Q: The target is an XRE family transcriptional regulator from Pseudomonadota: MITGSQCRAARALVEISRSMLAKRAGVDLISIERFENITGSLVKREMQDVKRALEELGAVFIPENGAGHGVRLKFSNVAAERIAQLECEGGIVANDRVP

The starting binder is a nanobody: QVQLVESGGGLVQAGGSLRLSCAASGRTFSILIMGWYRQAPGKQRELVAAIQGFHIRFYGDFVKGRFTISRGNAKNTVYLQMNSLSVEDTAVYYCAAIDIRSRSLDPSDSGSYDYWGQGTQVTVSS

Co-folded model of the target and the binder:
């Protein structure tokens, strides 16, 4: 299970729009929007399909014992190269910024 | 209905640089990954670099920091900056793209790529 906040963060990390996620997961766009904005929920099957799509795109969901859950990219070597390429945005890898 | 057009290839002396460009046109809003492949005479086609948004997914080991893939502000253009070229870099360079609906989203699998350009020849002379 993932949260709407984890979905939004993962989508930003893998750099896709809600529309692209909807197409890949086969889940209605409005349902994803409400889920990410915490104004609605996804049923179990939709949640699994969204999570699977994001994992396929490079997201790794990190379980926690607390209220907060993390997400990272699975490609560590790419993170080092992104820092070198995005030095004017040097906090991107260190922060969960959403484009 | 996506067309990919490469440019920037040509003849260059060893140690020189080239910048390849790939412009995507048509229904480009569904393109997830763009990449560069190359094929030297007598060799199999090999992935050079791949980018997802501004996130770099791949560089081949032979690149050794000499090449950089990037995406232009126009968002439908990707570049391959090739520095410190050697004769081993002589090949036809192909732009390729993976659609979000592709059966596979693995940039290292040439079967994942739904769209291919015609290729541009890069020739490095000593």
């Amino acid at each position: 299970m993932i949260t709407g906040s984890q979905c939004r963060a993962a989508r930003a990390l893998v750099e896709i729009s809600r529309s692209m996620l909807a197409k890949r997961a086969g889940v209605d766009l409005i349902s994803i929007e409400r889920f990410e904005n915490i104004t609605g929920s996804l049923v179990k099957r939709e949640m699994q399909d969204v999570k699977r799509a994001l994992e396929e795109l490079g997201a790794v969901f990190i379980p926690e014992n607390g209220a907060g859950h993390g997400v990272r990219l699975k490609f560590s070597n790419v993170a080092a190269e992104r820092i070198a390429q995005l030095e004017c945005e040097g906090g991107i890898v260190a922060n969960d910024r959403v484009p | 209905q996506v067309q990919l057009v490469e440019s920037g290839g040509g003849l260059v002396q060893a140690g020189g640089s080239l910048r390849l460009s790939c412009a995507a046109s048509g229904r480009t809003f569904s393109i997830l990954i763009m990449g560069w492949y190359r094929q030297a005479p007598g060799k199999q086609r090999e992935l050079v670099a791949a980018i997802q948004g501004f996130h770099i997914r791949f560089y081949g080991d032979f690149v050794k920091g000499r090449f950089t893939i990037s995406r232009g502000n126009a968002k439908n253009t990707v570049y391959l900056q090739m520095n410190s070229l050697s004769v081993e870099d002589t090949a036809v360079y192909y732009c390729a793209a993976i659609d979000i609906r592709s059966r596979s989203l693995d940039p290292s699998d040439s079967g994942s790529y739904d769209y291919w350009g015609q290729g541009t020849q890069v020739t490095v002379s000593s």

How does it sit on the target?

A: The structures and every gain or loss in binding come from computation, with no measurement behind them. Numbering is sequential along each chain, rather than by an antibody scheme.

In CDR1, Leu32 rests on the target's helical residues Met20 and Leu57. In CDR2, Gln52, Phe54 and His55 form hydrogen bonds around the target's Val14 and Glu15. In CDR3, Ile100, Ser102 and Leu105 gather around target Arg24.

Q: What does I100P do?

A: Ile100 lies against target Met20 and Arg24, and its backbone hydrogen-bonds to that arginine. Proline is predicted to destabilize the complex greatly. No reliable pose emerges, but its ring may distort the loop.

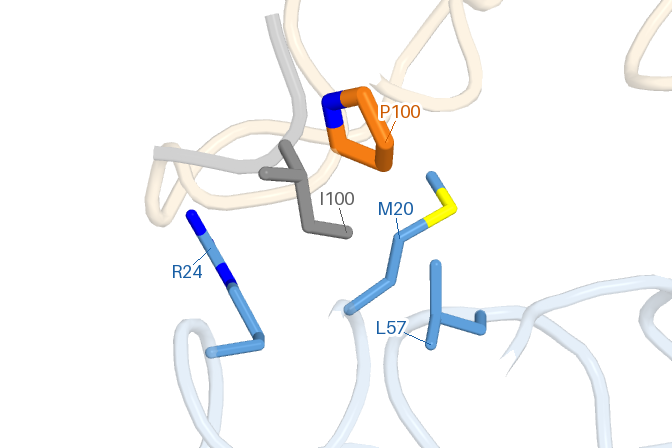
I100P is overlaid on the parent pose near target Met20, Arg24 and Leu57, with the old side chain gray, the new one orange and target residues blue. Dashes in these pictures mark polar contacts in a single prediction; the text goes by what most predictions agree on, which may be fewer bonds.

Q: And L105Q?

A: Leu105 packs against target Arg24, Glu56 and Leu57. Predicted binding is sharply reduced. The new contacts are uncertain, though a polar amide probably suits this partly hydrophobic patch poorly.

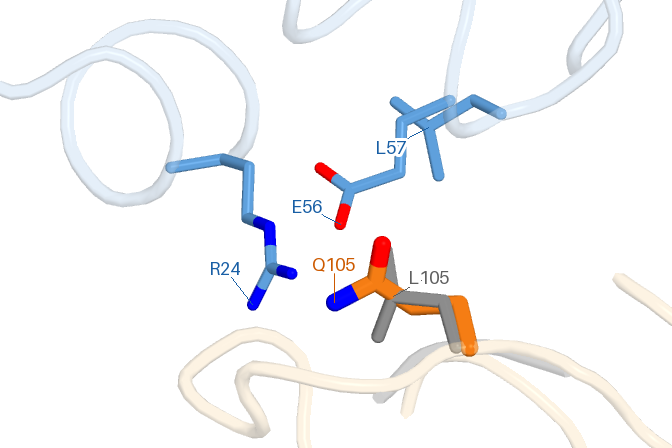
L105Q is overlaid near target Arg24, Glu56 and Leu57.

Q: What about Q52K/L105R?

A: This replaces the same leucine along with Gln52, which hydrogen-bonds to the backbone of target Val14 and Leu57. The pair is predicted to be strongly destabilizing, leaving no dependable pose. Lost hydrogen bonds or added positive charge near target Arg24 could be responsible.

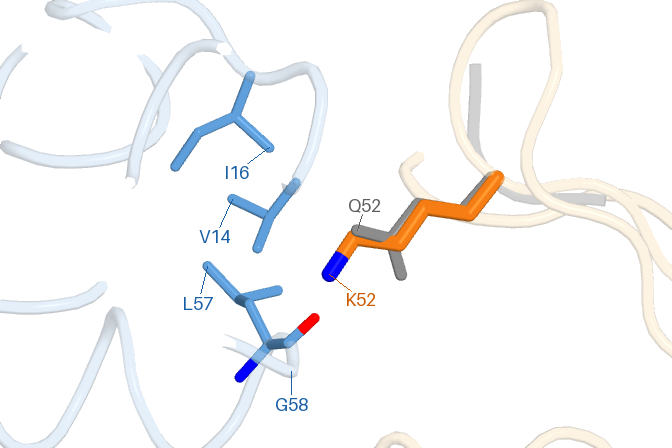
Q52K is overlaid near target Val14, Ile16 and Leu57.

Q: How does Q52I/I56T fare?

A: Gln52 makes those backbone bonds, while Ile56 only grazes target Arg82. Predicted binding is reduced, and the placement is unclear. Isoleucine's side chain cannot hydrogen-bond, although either substitution might contribute.

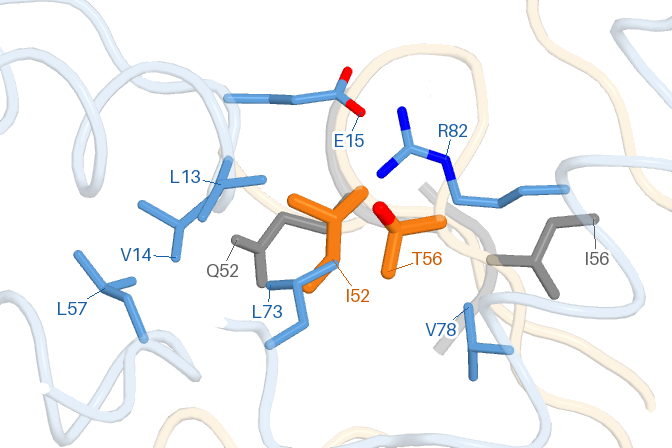
Q52I/I56T is overlaid near target Val14, Leu57 and Arg82.

Q: What happens with I31F/G53R?

A: Ile31 brushes target Met20, and Gly53 brushes target Glu15. The complex is predicted to be much less stable. Larger side chains may crowd the interface, but there is no trustworthy pose to show it.

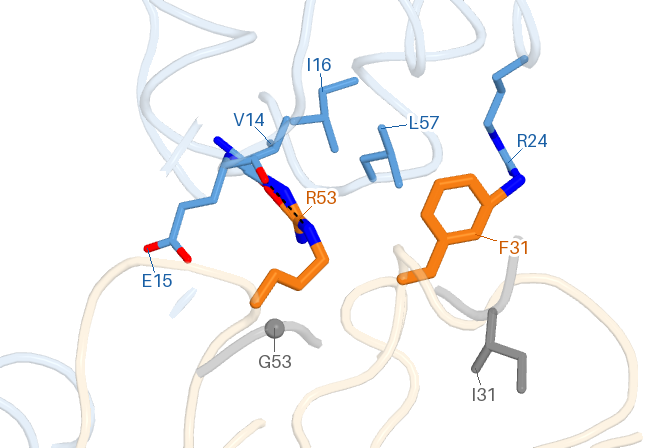
I31F/G53R appears with target Glu15, Ile16 and Arg24.

Q: And I100M/L105R?

A: Both original residues lean on target Arg24. Predicted binding falls steeply, with no settled geometry. Repulsion between the new arginine and the target's is plausible, and methionine's own effect cannot be separated.

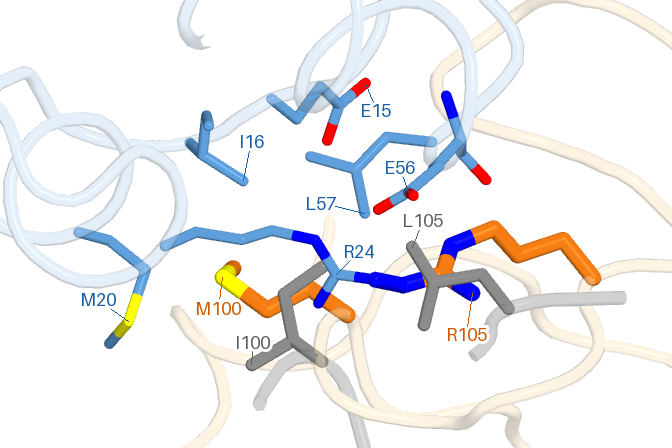
I100M/L105R appears with target Met20, Arg24 and Leu57.

Q: What does R101N/L105K do?

A: Arg101 hardly meets target Arg24, whereas Leu105 packs against it. This variant is predicted to destabilize the complex severely. Its contacts are unresolved, but it fits a preference for a hydrophobic residue at binder position 105.

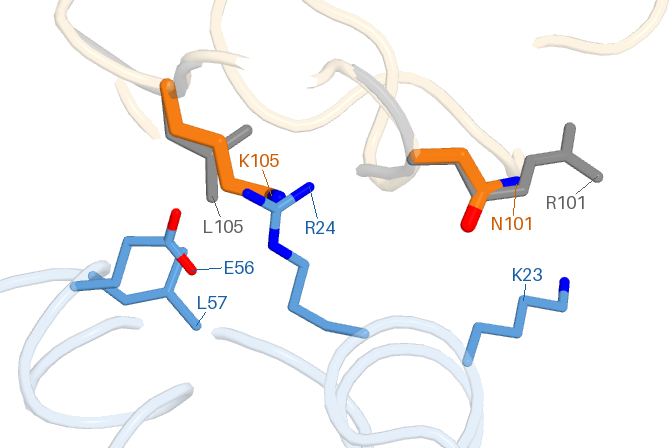
R101N/L105K is overlaid near target Lys23, Arg24 and Glu56.

Q: How about I31N?

A: Ile31 has just that light contact with target Met20. Predicted binding is greatly reduced, without a reliable pose. So small a contact does not explain the loss; perhaps isoleucine helps shape CDR1.

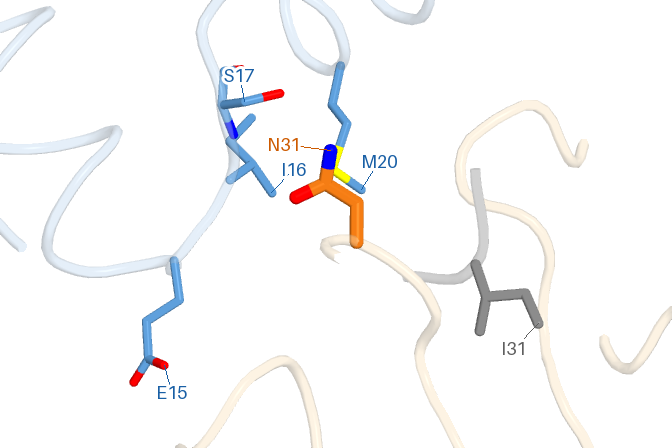
I31N is overlaid near target Ile16, Ser17 and Met20.

Q: What about F54Q/R101T?

A: Phe54 hydrogen-bonds through its backbone to target Glu15, and Arg101 skims target Arg24. Predicted binding is greatly improved, and this variant becomes the parent sequence.

Both new residues keep the old contacts, but the binder shifts: His55 gains a hydrogen bond to the backbone of target Leu13, and Ile100 reaches target Leu57. Removing a positive charge near target Arg24 may help, as may the new seating, but neither substitution can be credited alone.

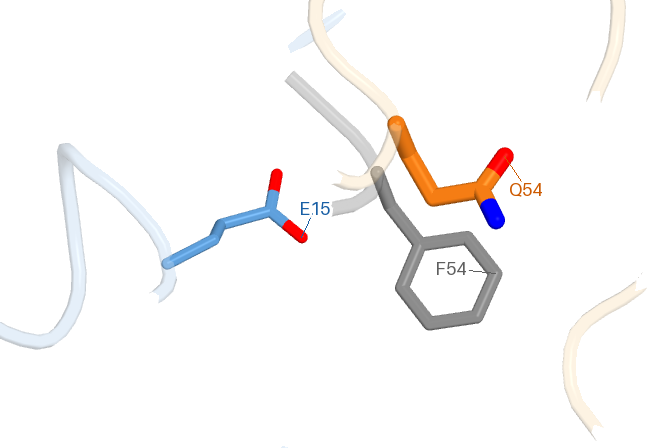
F54Q appears with target Glu15.

Q: What does L32N/L105S do to that parent?

A: Leu32 sits on target Met20 and Leu57, and Leu105 on target Arg24, Glu56 and Leu57. Replacing both is predicted to destabilize the complex greatly.

Asn32 only grazes target Ile16, Met20 and Leu57. Ser105 hydrogen-bonds to the backbone of target Glu56, and binder Lys75 gains a salt bridge to target Glu15. These polar links apparently cannot make up for the lost hydrophobic packing.

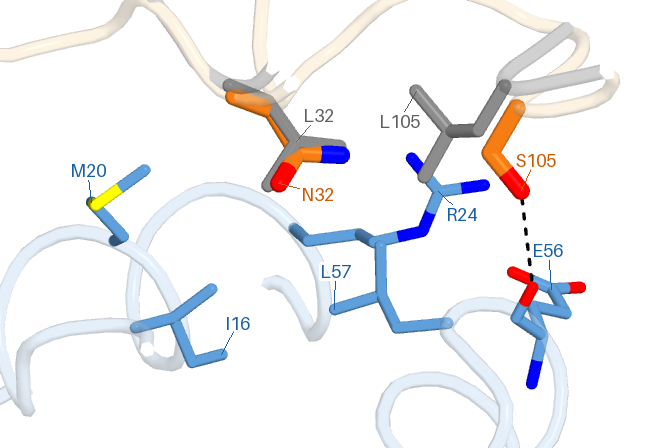
L32N/L105S appears with target Met20, Glu56 and Leu57.

Q: And G53Y?

A: Gly53 makes marginal contact with target Glu15. With tyrosine, predicted binding is reduced. The ring lies against that glutamate, and the binder moves, gaining contacts that include Ile56 on target Val14 and Thr101 on target Lys23. However, Leu32 leaves target Met20, and Gln52 and His55 lose their bonds to target Leu57 and Leu13, respectively. Making room for bulk seems to cost more than it returns.

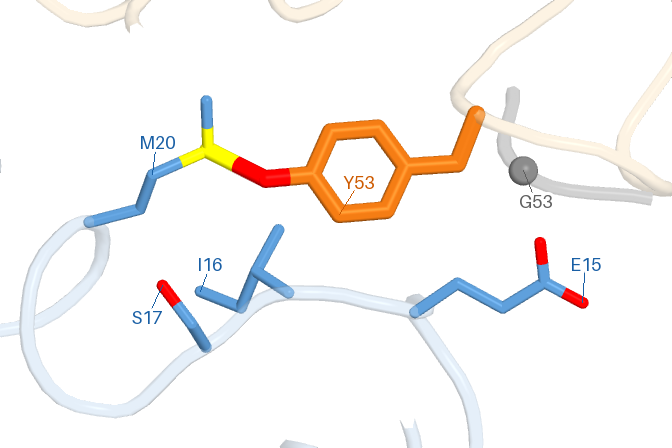
G53Y appears with target Glu15, Ile16 and Ser17.

Q: How does L32W fare?

A: In the parent sequence, Leu32 still touches target Met20 and Leu57. A large drop in binding is predicted. No convincing pose is found, and tryptophan may simply be too big.

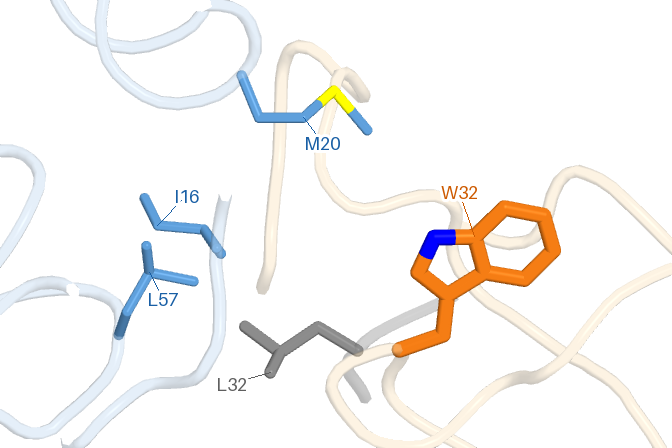
L32W appears with target Ile16, Met20 and Leu57.

Q: What happens with F29D?

A: Phe29 lightly touches target Met20 and Lys23. Aspartate is predicted to stabilize the complex, so it joins the parent sequence. Asp29 forms a salt bridge with target Lys23, likely turning a loose contact into a useful charge pair.

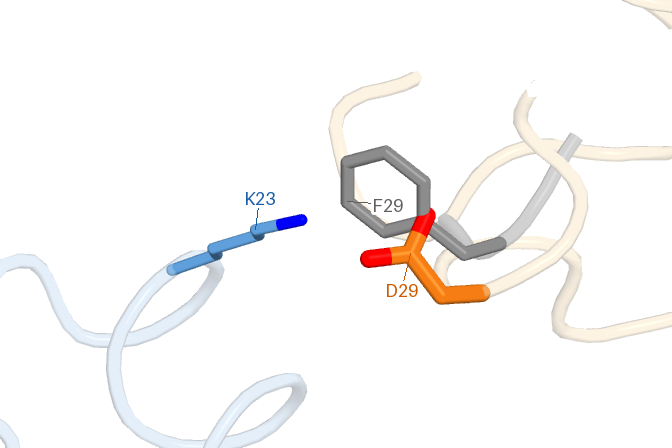
F29D appears with target Lys23.

Q: What about Q52L?

A: Gln52 bonds to the backbone of target Val14 and Leu57. Predicted binding is reduced. Leucine merely skims those residues and target Glu15. The binder shifts, bringing Ile56 onto target Val14 and Glu15, while Leu32 loses target Met20 and His55 loses target Leu13 and Leu73. The missing amide hydrogen bonds are the likeliest cause.

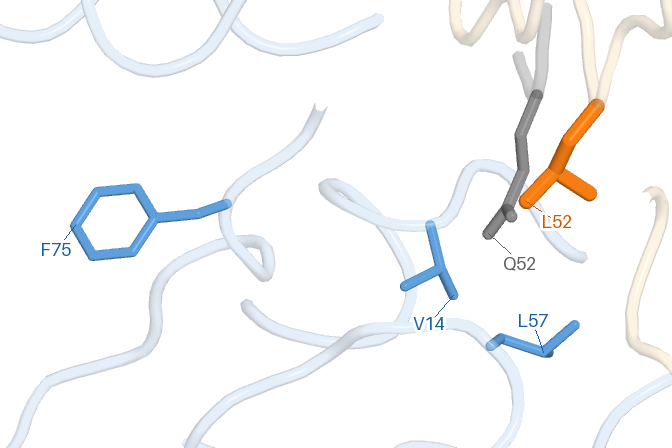
Q52L appears with target Val14, Leu57 and Phe75.

Q: And R57T?

A: The binder's Arg57 rests against target Phe75. Predicted binding is improved, and the substitution is carried forward.

Thr57 has no lasting target contact. In the shifted pose, His55 gains a backbone hydrogen bond to target Glu15, and Ile56 settles on target Val14 and Glu15. Leu32 releases target Met20, and His55 releases target Leu13 and Leu73. The same rearrangement accompanies Q52L, so it alone does not explain the gain.

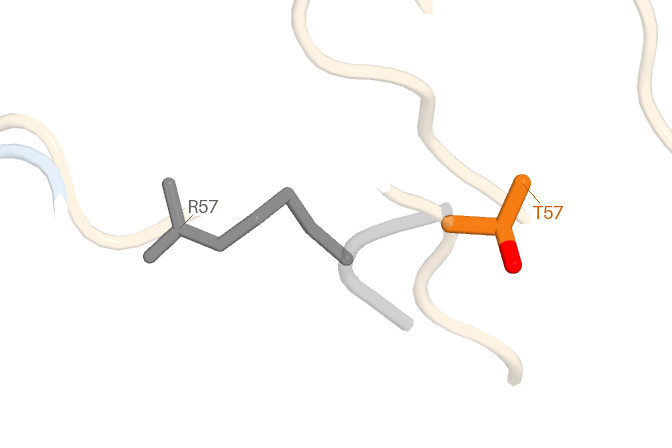
R57T is shown with the earlier binder laid onto the new pose.

Q: What does L32W do in this background?

A: Leu32 now packs only against target Leu57. The substitution is predicted to destabilize the complex. Trp32 contacts target Ile16 and Leu57, and a shift brings Leu105 against target Glu56. The added contacts do not account for the loss, though the large ring may strain the fit.

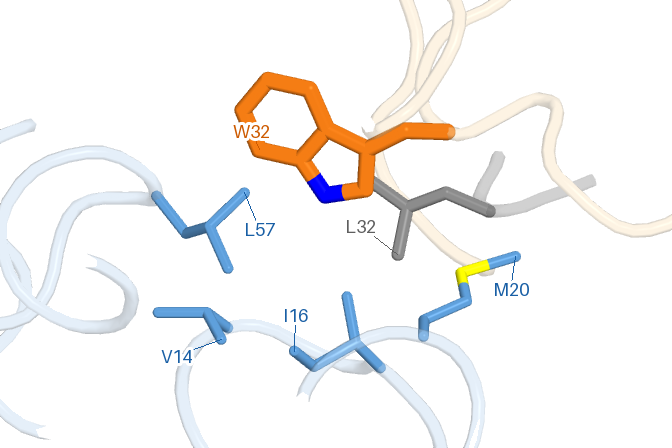
L32W appears with target Val14, Ile16, Met20 and Leu57.

Q: Which design ranks highest overall?

A: The one carrying F29D/F54Q/R57T/R101T, with a confidently modelled interface and predicted binding greatly improved over the start: QVQLVESGGGLVQAGGSLRLSCAASGRTDSILIMGWYRQAPGKQRELVAAIQGQHITFYGDFVKGRFTISRGNAKNTVYLQMNSLSVEDTAVYYCAAIDITSRSLDPSDSGSYDYWGQGTQVTVSS

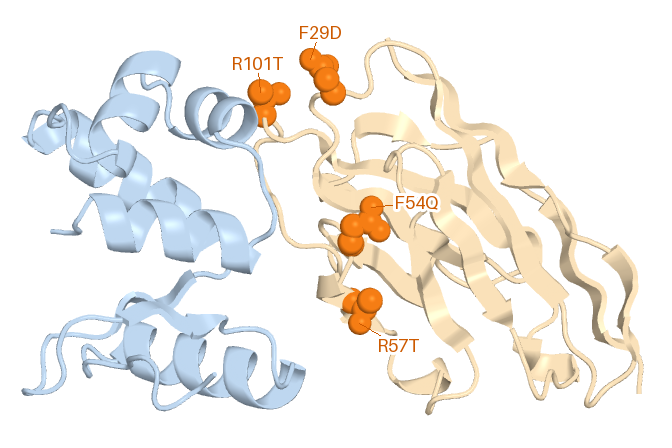
The final complex shows the target in pale blue and the binder in pale orange, with side chains that differ from the start as orange spheres.

Q: What does this target want from a binder?

A: The predictions favor medium-sized hydrophobic side chains against the target's helices: Leu32 on target Leu57, Ile100 on target Met20, Lys23 and Arg24, and Leu105 on target Arg24 and Leu57. Ile56 adds packing against target Val14, Glu15 and Leu73.

Around these, they favor Gln52's amide for bonding to the target backbone and an acidic residue at binder position 29 opposite target Lys23. Gln54 and His55 hydrogen-bond to target Glu15, while the backbones of Ile100 and Ser102 hold target Arg24. Threonine is preferred to arginine at binder position 57, and at 101 when paired with Gln54.

On the binder, the predictions disfavor polar or charged residues at 105, proline at 100, asparagine at 31, loss of the amide at 52, and added bulk at 32 or 53.